# Side-chain replacements in a minibinder against a VapC family toxin

The site on this type II toxin-antitoxin system VapC family toxin, from Roseobacteraceae, poses a mixed chemical problem. Aliphatic side chains on its helices lie among acidic residues, an arginine and polar loop groups. A binder has to cover the nonpolar surface while leaving the charges and hydrogen-bonding groups solvated or suitably paired.

Target sequence: MKPVVLDTNALAMVLTDDRRLPDEIRTTISNAPRTSISAISFYEIGQKVRLGKWDAMAKFAPDLVEIVVADGFDLISLSPDQAVRASLLEWSHRDPFDRMIAAVAIGENAHLASSDAAFDELKDVTRVWA

Starting 74-residue minibinder: QKMKLSYIIPILRRFLSFGKANGGKLFSKRSEKRKEAFKKLYKAFEELYKKEKEDLSEEDKKTIEESKKIVENN

A model of the two together, with the target as the first chain:
Amino acid sequence: MKPVVLDTNALAMVLTDDRRLPDEIRTTISNAPRTSISAISFYEIGQKVRLGKWDAMAKFAPDLVEIVVADGFDLISLSPDQAVRASLLEWSHRDPFDRMIAAVAIGENAHLASSDAAFDELKDVTRVWA
Amino acid sequence: QKMKLSYIIPILRRFLSFGKANGGKLFSKRSEKRKEAFKKLYKAFEELYKKEKEDLSEEDKKTIEESKKIVENN
């Protein structure tokens, strides 16, 4: 079984107990040898909370790193090489957060847990969602 | 940074909820890090509760009782 990286929205669904998080993904998180969160997701959450664009996550933002570690996730940095790779992906999707998260998942040889079918355009990414 | 009781109990509840979705199994043999995280979290609860001695809601008491049994049974 491959390790799993969650995208930012999937992490948010975990933390908020969102019904949209499929039971199959809950099972995957429980059984995967490693489940990880990219540093990019922390920035994305903090930024959107600061801008008033993600009120549901506001209560988590001040202690987000500690909460995510306590939930049993590993934390993954973004290397300079991954940042360059993310920027150069042959992908029409412009969102820099998604591009960097994809590069991290590729570098970890991990499945990406994401509800966003846009990732299916990337040959080197294996997206999982119910 | 210091964990607060207000964070610890909901996280314990989340572990329990995920176990229910996984056929009652909170951990697999391959997910030792999740087991260690759960045990550390429960220990942090005990240490903070001993110092702060706050009243727990009935739902929080259930979460703690279930978590205690899991830690004891491994």

Every structure and binding outcome here is computed, and none is measured. In the starting model, the binder's first helix lies against target Val14, Leu15, Arg26, Ile29 and Asp71. The following loop runs past target Ser30 to Pro33, and the second helix reaches target Asp74. Each candidate is built from the best design so far, called the parent, and compared with it.

## 1. F18L

Against the target, the F18L candidate is predicted to perform better than the parent. Binder Phe18, in the first helix, rests against target Val14, Arg26 and Ile29, and leucine keeps the latter two. New hydrogen bonds join binder Ser17 to target Asp17 and binder Arg34 to the backbone of target Asp71, although a few packing contacts disappear. The smaller side chain may let its neighbours settle more favorably. F18L is carried forward.

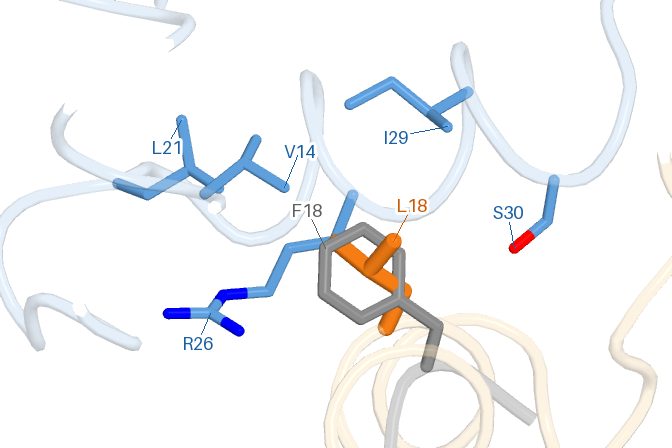
F18L is shown with the old side chain in gray, the new one in orange, and target Val14, Leu21, Arg26, Ile29 and Ser30 in blue. Dashes in these pictures mark polar contacts in a single prediction; a bond that most other predictions lack is treated as absent in the text.

## 2. S28I

The predicted effect of S28I on binding is strongly detrimental. In the binder loop, Ser28 shares a backbone-to-backbone hydrogen bond with target Ser30 and also bonds to the backbone of target Asn31. With isoleucine, the binder cannot be placed reliably. A bulky, β-branched residue plausibly disturbs this close approach of two backbones.

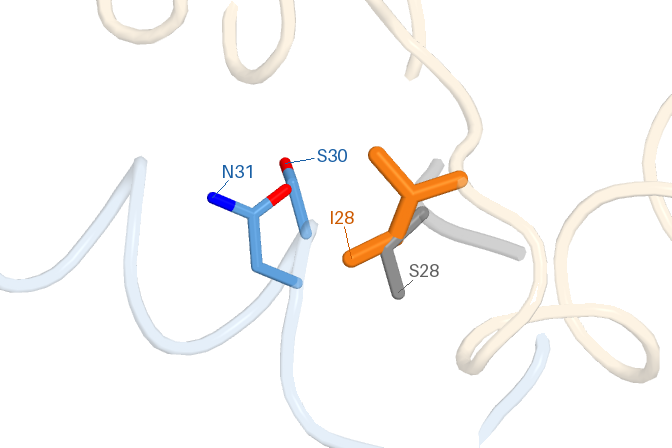
S28I is shown beside target Ser30 and Asn31.

## 3. I11G+R14V+A21Y

In the prediction, I11G+R14V+A21Y looks like a large step backward. All three positions lie in the first helix. Binder Val14 still touches target Leu15 and Asp71 but lacks arginine's hydrogen bond to the former and salt bridge to the latter. Binder Gly11 gives up most of the packing on target Ala70 and Asp71, while binder Tyr21 keeps alanine's contacts. Lost charge pairing and glycine's low helix propensity are both possible causes.

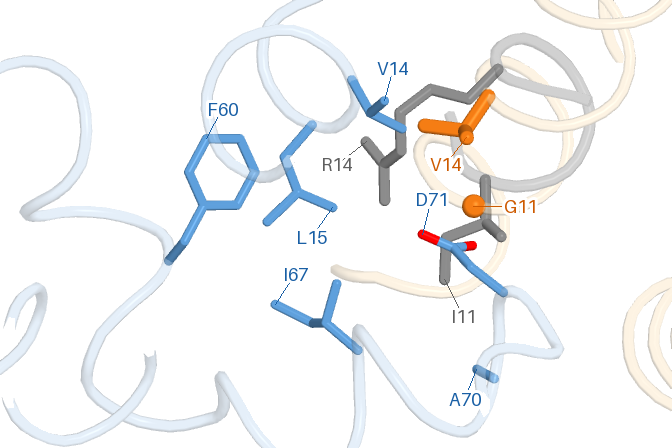
R14V and I11G are shown with target Val14, Leu15, Ile67, Ala70 and Asp71.

## 4. M3L+Y7E+S31N

Following M3L+Y7E+S31N, the target is expected to be bound better than by the parent. Binder loop position 31 trades a hydrogen bond to the backbone of target Ser30 for one to that of Ala32, and adds packing against target Pro33. Binder Leu3 largely withdraws from target Ala70, and binder Glu7 puts a like charge near target Asp63. The loop change seems the likeliest benefit, but it is not isolated. All three replacements enter the parent.

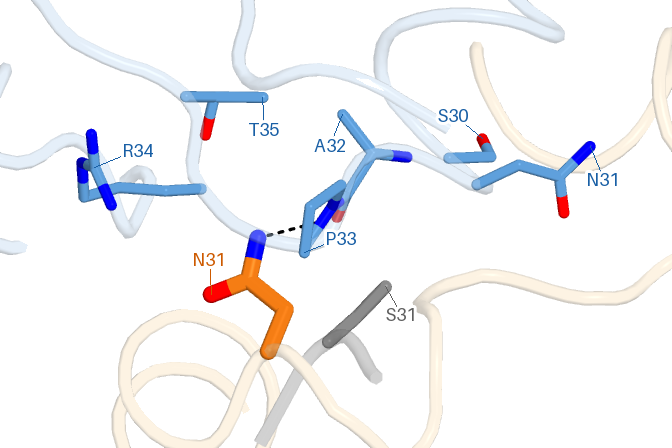
S31N is shown along the target segment from Ser30 to Thr35.

## 5. S28I

In this new background, the S28I candidate is predicted to perform far worse than the parent. Binder Ile28 still contacts target Asn31, but the backbone hydrogen bond with target Ser30 is gone. Binder Leu18 also leaves target Val14 and Ile29, and binder Arg30 leaves target Pro33, suggesting that a disturbance in the loop spreads to the first helix.

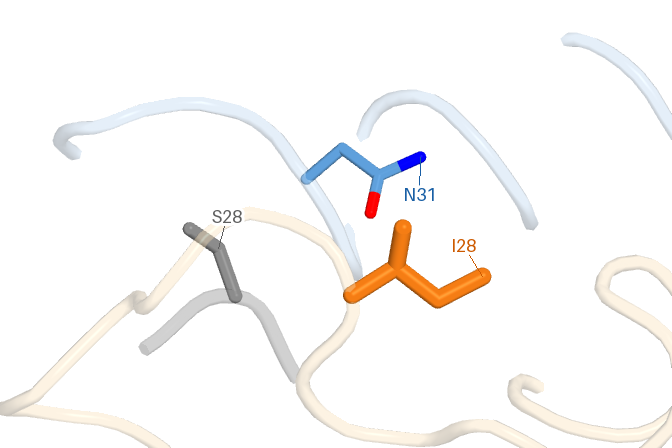
S28I is shown near target Asn31, with the old binder laid onto the new pose.

## 6. S17K+S28L

The computed effect of S17K+S28L on binding is severely detrimental, and no dependable complex emerges. In the parent, binder Ser17 hydrogen-bonds to target Asp17 and Arg26, while binder Ser28 lies against target Ser30 and Asn31. Lysine could be repelled by the arginine and leucine could crowd the loop, but their effects cannot be separated.

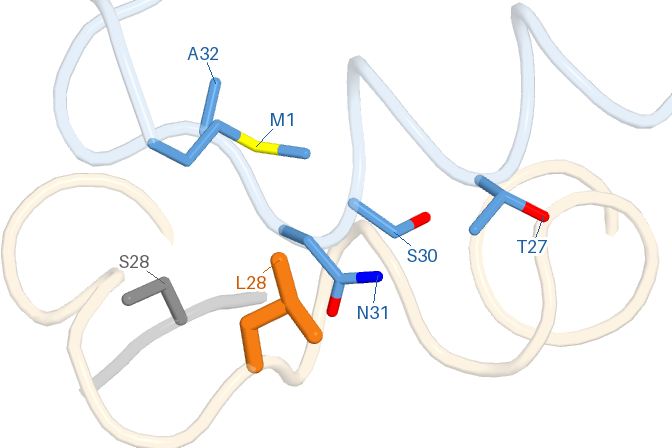
S28L is overlaid on the parent's pose near target Thr27, Ser30, Asn31 and Ala32.

## 7. L18F+R30F

As modelled, L18F+R30F looks like a major setback. It alters the packing of binder Leu18 on target Val14, Arg26 and Ile29 and of binder loop residue Arg30 on target Pro33, leaving the binding mode uncertain. Phenylalanine at position 18 is already disfavored, yet the starting design docks with it, so R30F may add to the damage.

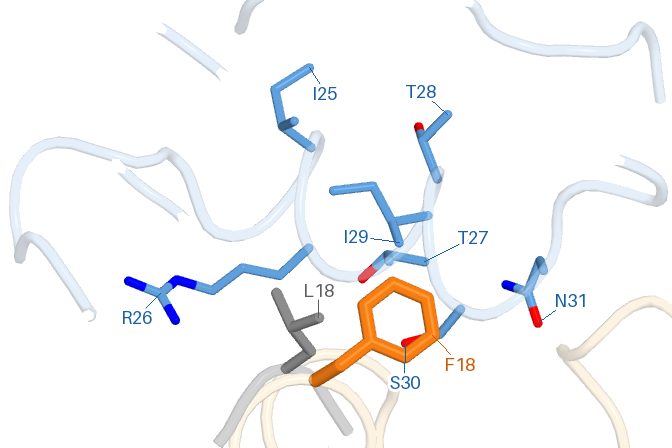
L18F is overlaid on the parent's pose beside target Ile25 through Asn31.

## 8. F27Y+R34Y

After F27Y+R34Y, the target is expected to be bound far less well than by the parent, and the candidate's placement is unresolved. Binder Arg34, in the second helix, hydrogen-bonds to the backbone of target Asp71 and rests on Gly72, whereas binder Phe27 only grazes target Ser30. A rigid tyrosine may be unable to reproduce arginine's flexible reach, although F27Y could also matter.

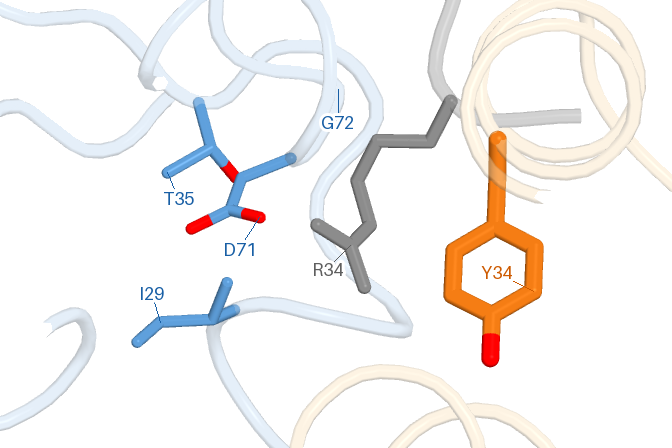
R34Y is shown with target Ile29, Thr35, Asp71 and Gly72.

## 9. E7T+R14M+L18A

The E7T+R14M+L18A candidate is predicted to perform much worse than the parent, with no trustworthy docking geometry. Binder Thr7 removes the like charge near target Asp63. However, binder Met14 cannot form a salt bridge with target Asp71, and binder Ala18 offers little to cover target Val14 and Ile29. These losses probably outweigh any relief of repulsion.

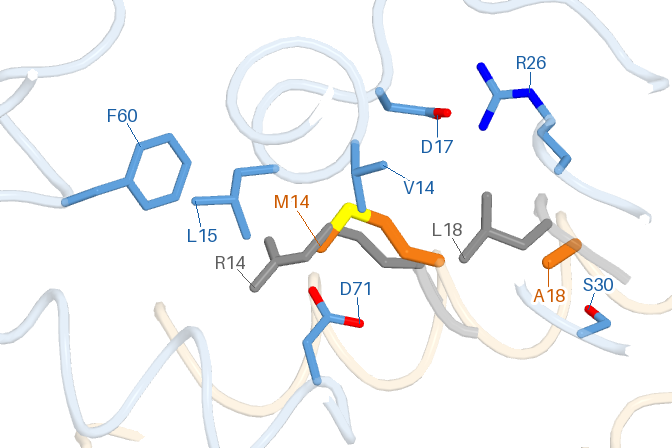
R14M and L18A are shown with target Val14, Leu15, Asp17, Arg26 and Asp71.

## 10. L26R+R34E+L41I

The modelled effect of L26R+R34E+L41I on binding is highly unfavorable. In the parent, binder Leu26 skims target Ser30, binder Arg34 bonds to the backbone of target Asp71, and binder Leu41 meets target Ala70. Glutamate cannot donate that bond and brings negative charge to an acidic region. This is a plausible cause, but there is no reliable structure to check it against, and the other replacements may contribute.

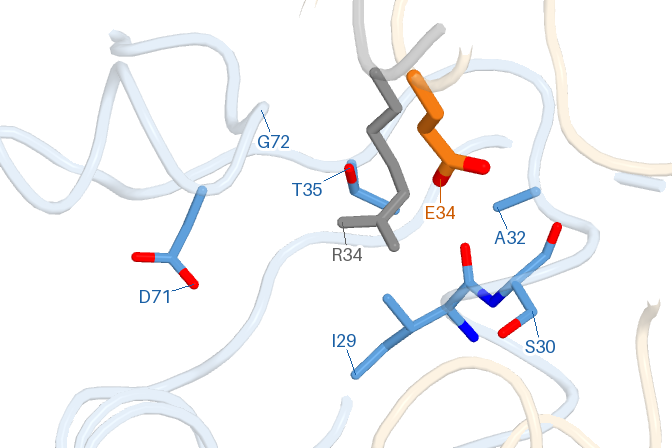
R34E is overlaid on the parent's pose near target Ile29, Thr35, Asp71 and Gly72.

## 11. A37L

A37L looks like a large step backward in predicted binding. Binder Ala37, in the second helix, lightly brushes target Val69, Ala70 and Gly72. Leucine makes fuller contact with Ala70, but binder Leu18 loses target Val14 and Ile29, and binder Ser28 loses its backbone bond to target Ser30. The extra bulk appears to act as a wedge, gaining a local contact at the expense of distant ones.

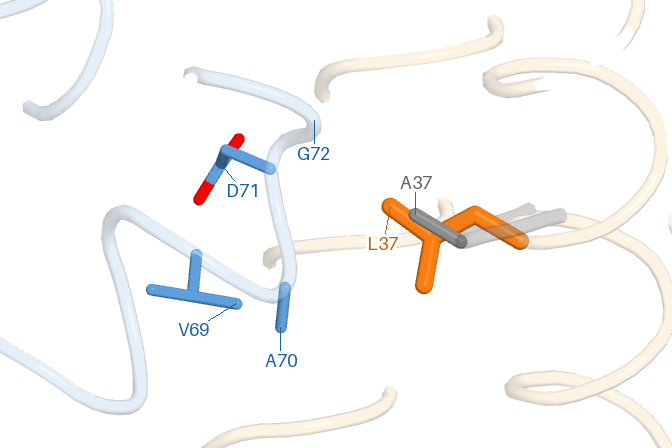
A37L is shown opposite target Val69, Ala70, Asp71 and Gly72.

## 12. R14A+R30L+R34L

With R14A+R30L+R34L, the target is predicted to be bound much more poorly than by the parent, in no well-defined orientation. Binder Arg14 and Arg34 normally engage the side chain and backbone of target Asp71, respectively, and binder Arg30 lies on target Pro33. Nonpolar side chains can supply neither polar interaction with Asp71, which probably accounts for part of the decline.

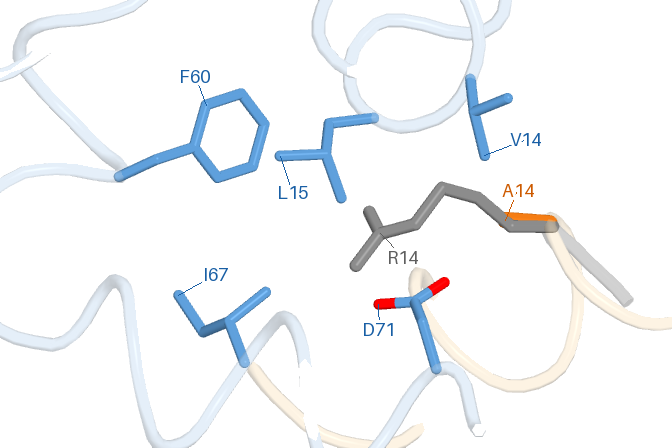
R14A is overlaid on the parent's pose with target Val14, Leu15, Phe60, Ile67 and Asp71.

## 13. A21G+N22D+S28A

Against the target, A21G+N22D+S28A is computed to perform far worse than the parent. Binder Ala21 and Asn22 together engage target Asp23, Arg26, Thr27, Ser30 and Asn31, whereas glycine and aspartate hold no consistent contact. Binder Ala28 stays against target Asn31 but loses the backbone bond to Ser30. The end of the first helix and the loop seem to loosen together.

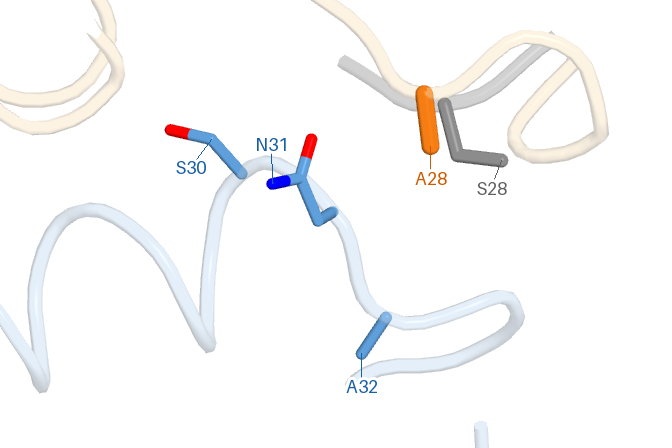
S28A is shown beside target Ser30, Asn31 and Ala32.

## 14. K25R+N31M+L41E

The predicted effect of K25R+N31M+L41E on binding is sharply detrimental, and the complex is poorly defined. K25R conserves charge at a marginal loop contact. Binder Met31, however, lacks the amide available for bonding to the backbone of target Ala32, and binder Glu41 puts a charge where leucine meets target Ala70. Either change could be responsible.

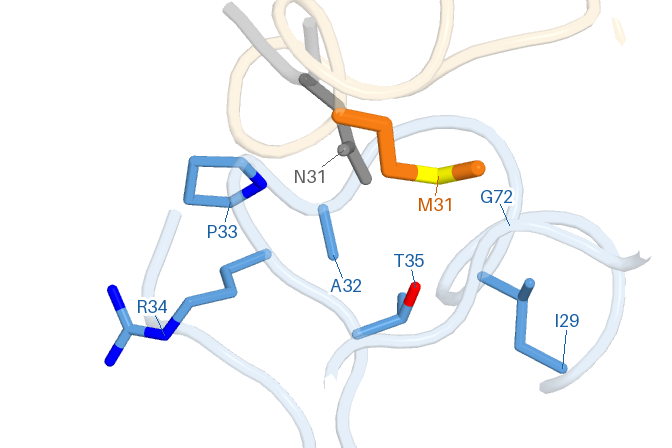
N31M is overlaid on the parent's pose near target Ala32, Pro33, Arg34 and Thr35.

## 15. L18I

In the model, L18I looks like a substantial step backward. Binder Leu18 fits against target Val14, Arg26 and Ile29, but its isomer yields no credible bound arrangement. The two have the same size and similar hydrophobicity, so shape is the likely cause: isoleucine branches closer to the backbone, which redirects its bulk and suits a helix less well.

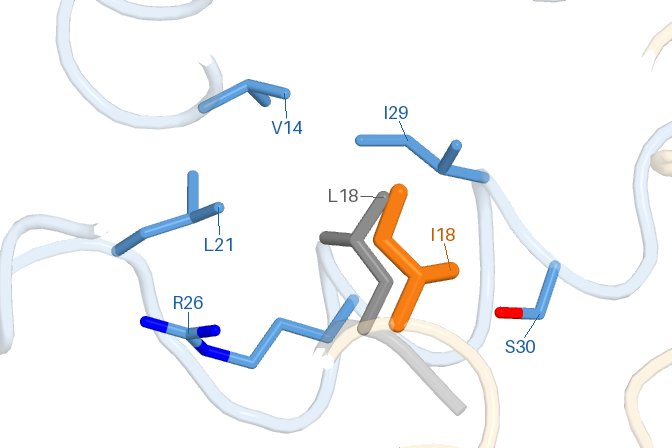
L18I is overlaid on the parent's pose with target Val14, Leu21, Arg26, Ile29 and Ser30.

## 16. Q1M+F15N+K25E

Following Q1M+F15N+K25E, the target is expected to be bound about as well as by the parent. Binder Asn15 replaces aromatic packing on target Asp71 with a hydrogen bond, while binder positions 1 and 25 stay peripheral. Elsewhere, hydrogen bonds to target Ile29 and Ser30 appear, and one to target Leu15 is lost along with some packing. Gains and losses appear to cancel, and the parent is retained.

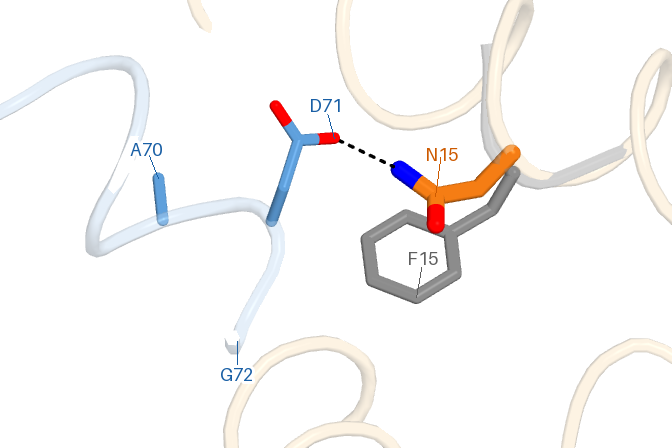
F15N is shown with target Ala70, Asp71 and Gly72.

## 17. R14W+L41D

The R14W+L41D candidate is predicted to perform far worse than the parent. Binder Trp14 spreads over target Val14, Leu21, Arg26, Ile29 and Phe73 and bonds to the backbone of Asp71, but forfeits the salt bridge. Binder Asp41 scarcely reaches target Ala70, and binder Ser17 loses its bond to target Asp17. The broader packing apparently cannot offset the lost charge pair, the new carboxylate, or both.

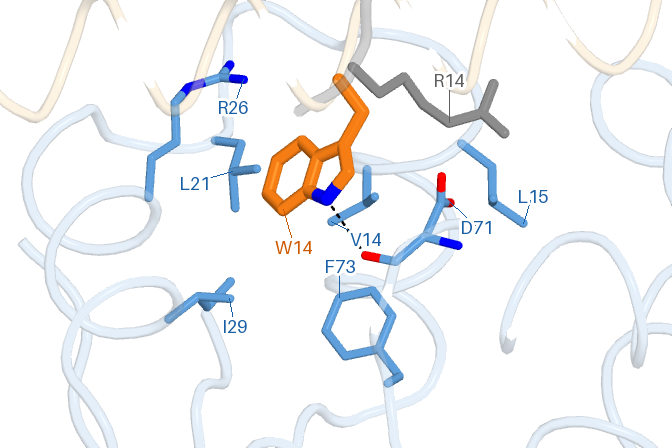
R14W is shown among target Val14, Leu15, Leu21, Arg26, Ile29, Asp71 and Phe73.

## 18. I11A+K33R

The computed effect of I11A+K33R on binding is favorable. Binder Arg33, in the second helix, keeps lysine's packing on target Gly72 and its salt bridge with Asp74. Binder Ala11 sheds most contact with target Ala70 and Asp71. Binder Gln1 now lies against target Glu66, while binder Arg14 loses its hydrogen bond to target Leu15. These contacts do not clearly explain the gain. Both replacements are kept.

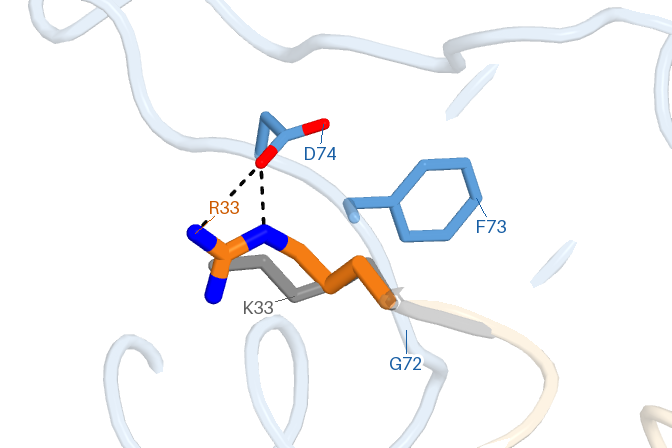
K33R is shown beside target Gly72, Phe73 and Asp74.

## The resulting design and what the predictions favor

The best design is candidate 18, which carries M3L+Y7E+I11A+F18L+S31N+K33R. It is predicted to bind far better than the starting design, and its interface is modelled with confidence.

Final sequence: QKLKLSEIIPALRRFLSLGKANGGKLFSKRNERRKEAFKKLYKAFEELYKKEKEDLSEEDKKTIEESKKIVENN

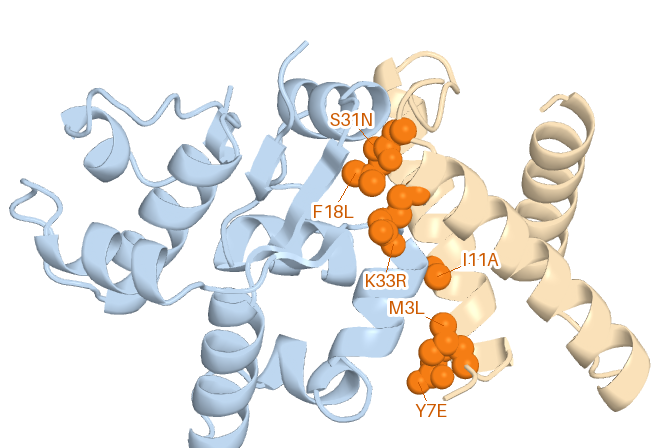
The final complex is shown with the target in pale blue, the binder in pale orange, and side chains that differ from the start as orange spheres.

The predictions favor a compact hydrophobic contact surrounded by specific polar ones. Leucine at binder position 18 suits target Val14, Arg26 and Ile29 better than phenylalanine and far better than isoleucine. Arginines at binder positions 14, 33 and 34 serve the acidic region, two through salt bridges to target Asp71 and Asp74 and one through a bond to the backbone, although the evidence for them comes from combined replacements.

Along target Asp17 and Arg26 to Pro33, the favored binder has small or polar residues: Ser17, Ala21, Asn22, Ser28 and Asn31. Facing target Ala70, it keeps a small Ala37 and a nonpolar Leu41. Binder positions 1, 3, 7, 11, 15 and 25 accept at least some change. The predictions disfavor β-branching at binder positions 18 and 28, added bulk at 37, and combinations that remove the arginines near target Asp71 or place acidic residues at binder positions 22, 34 or 41.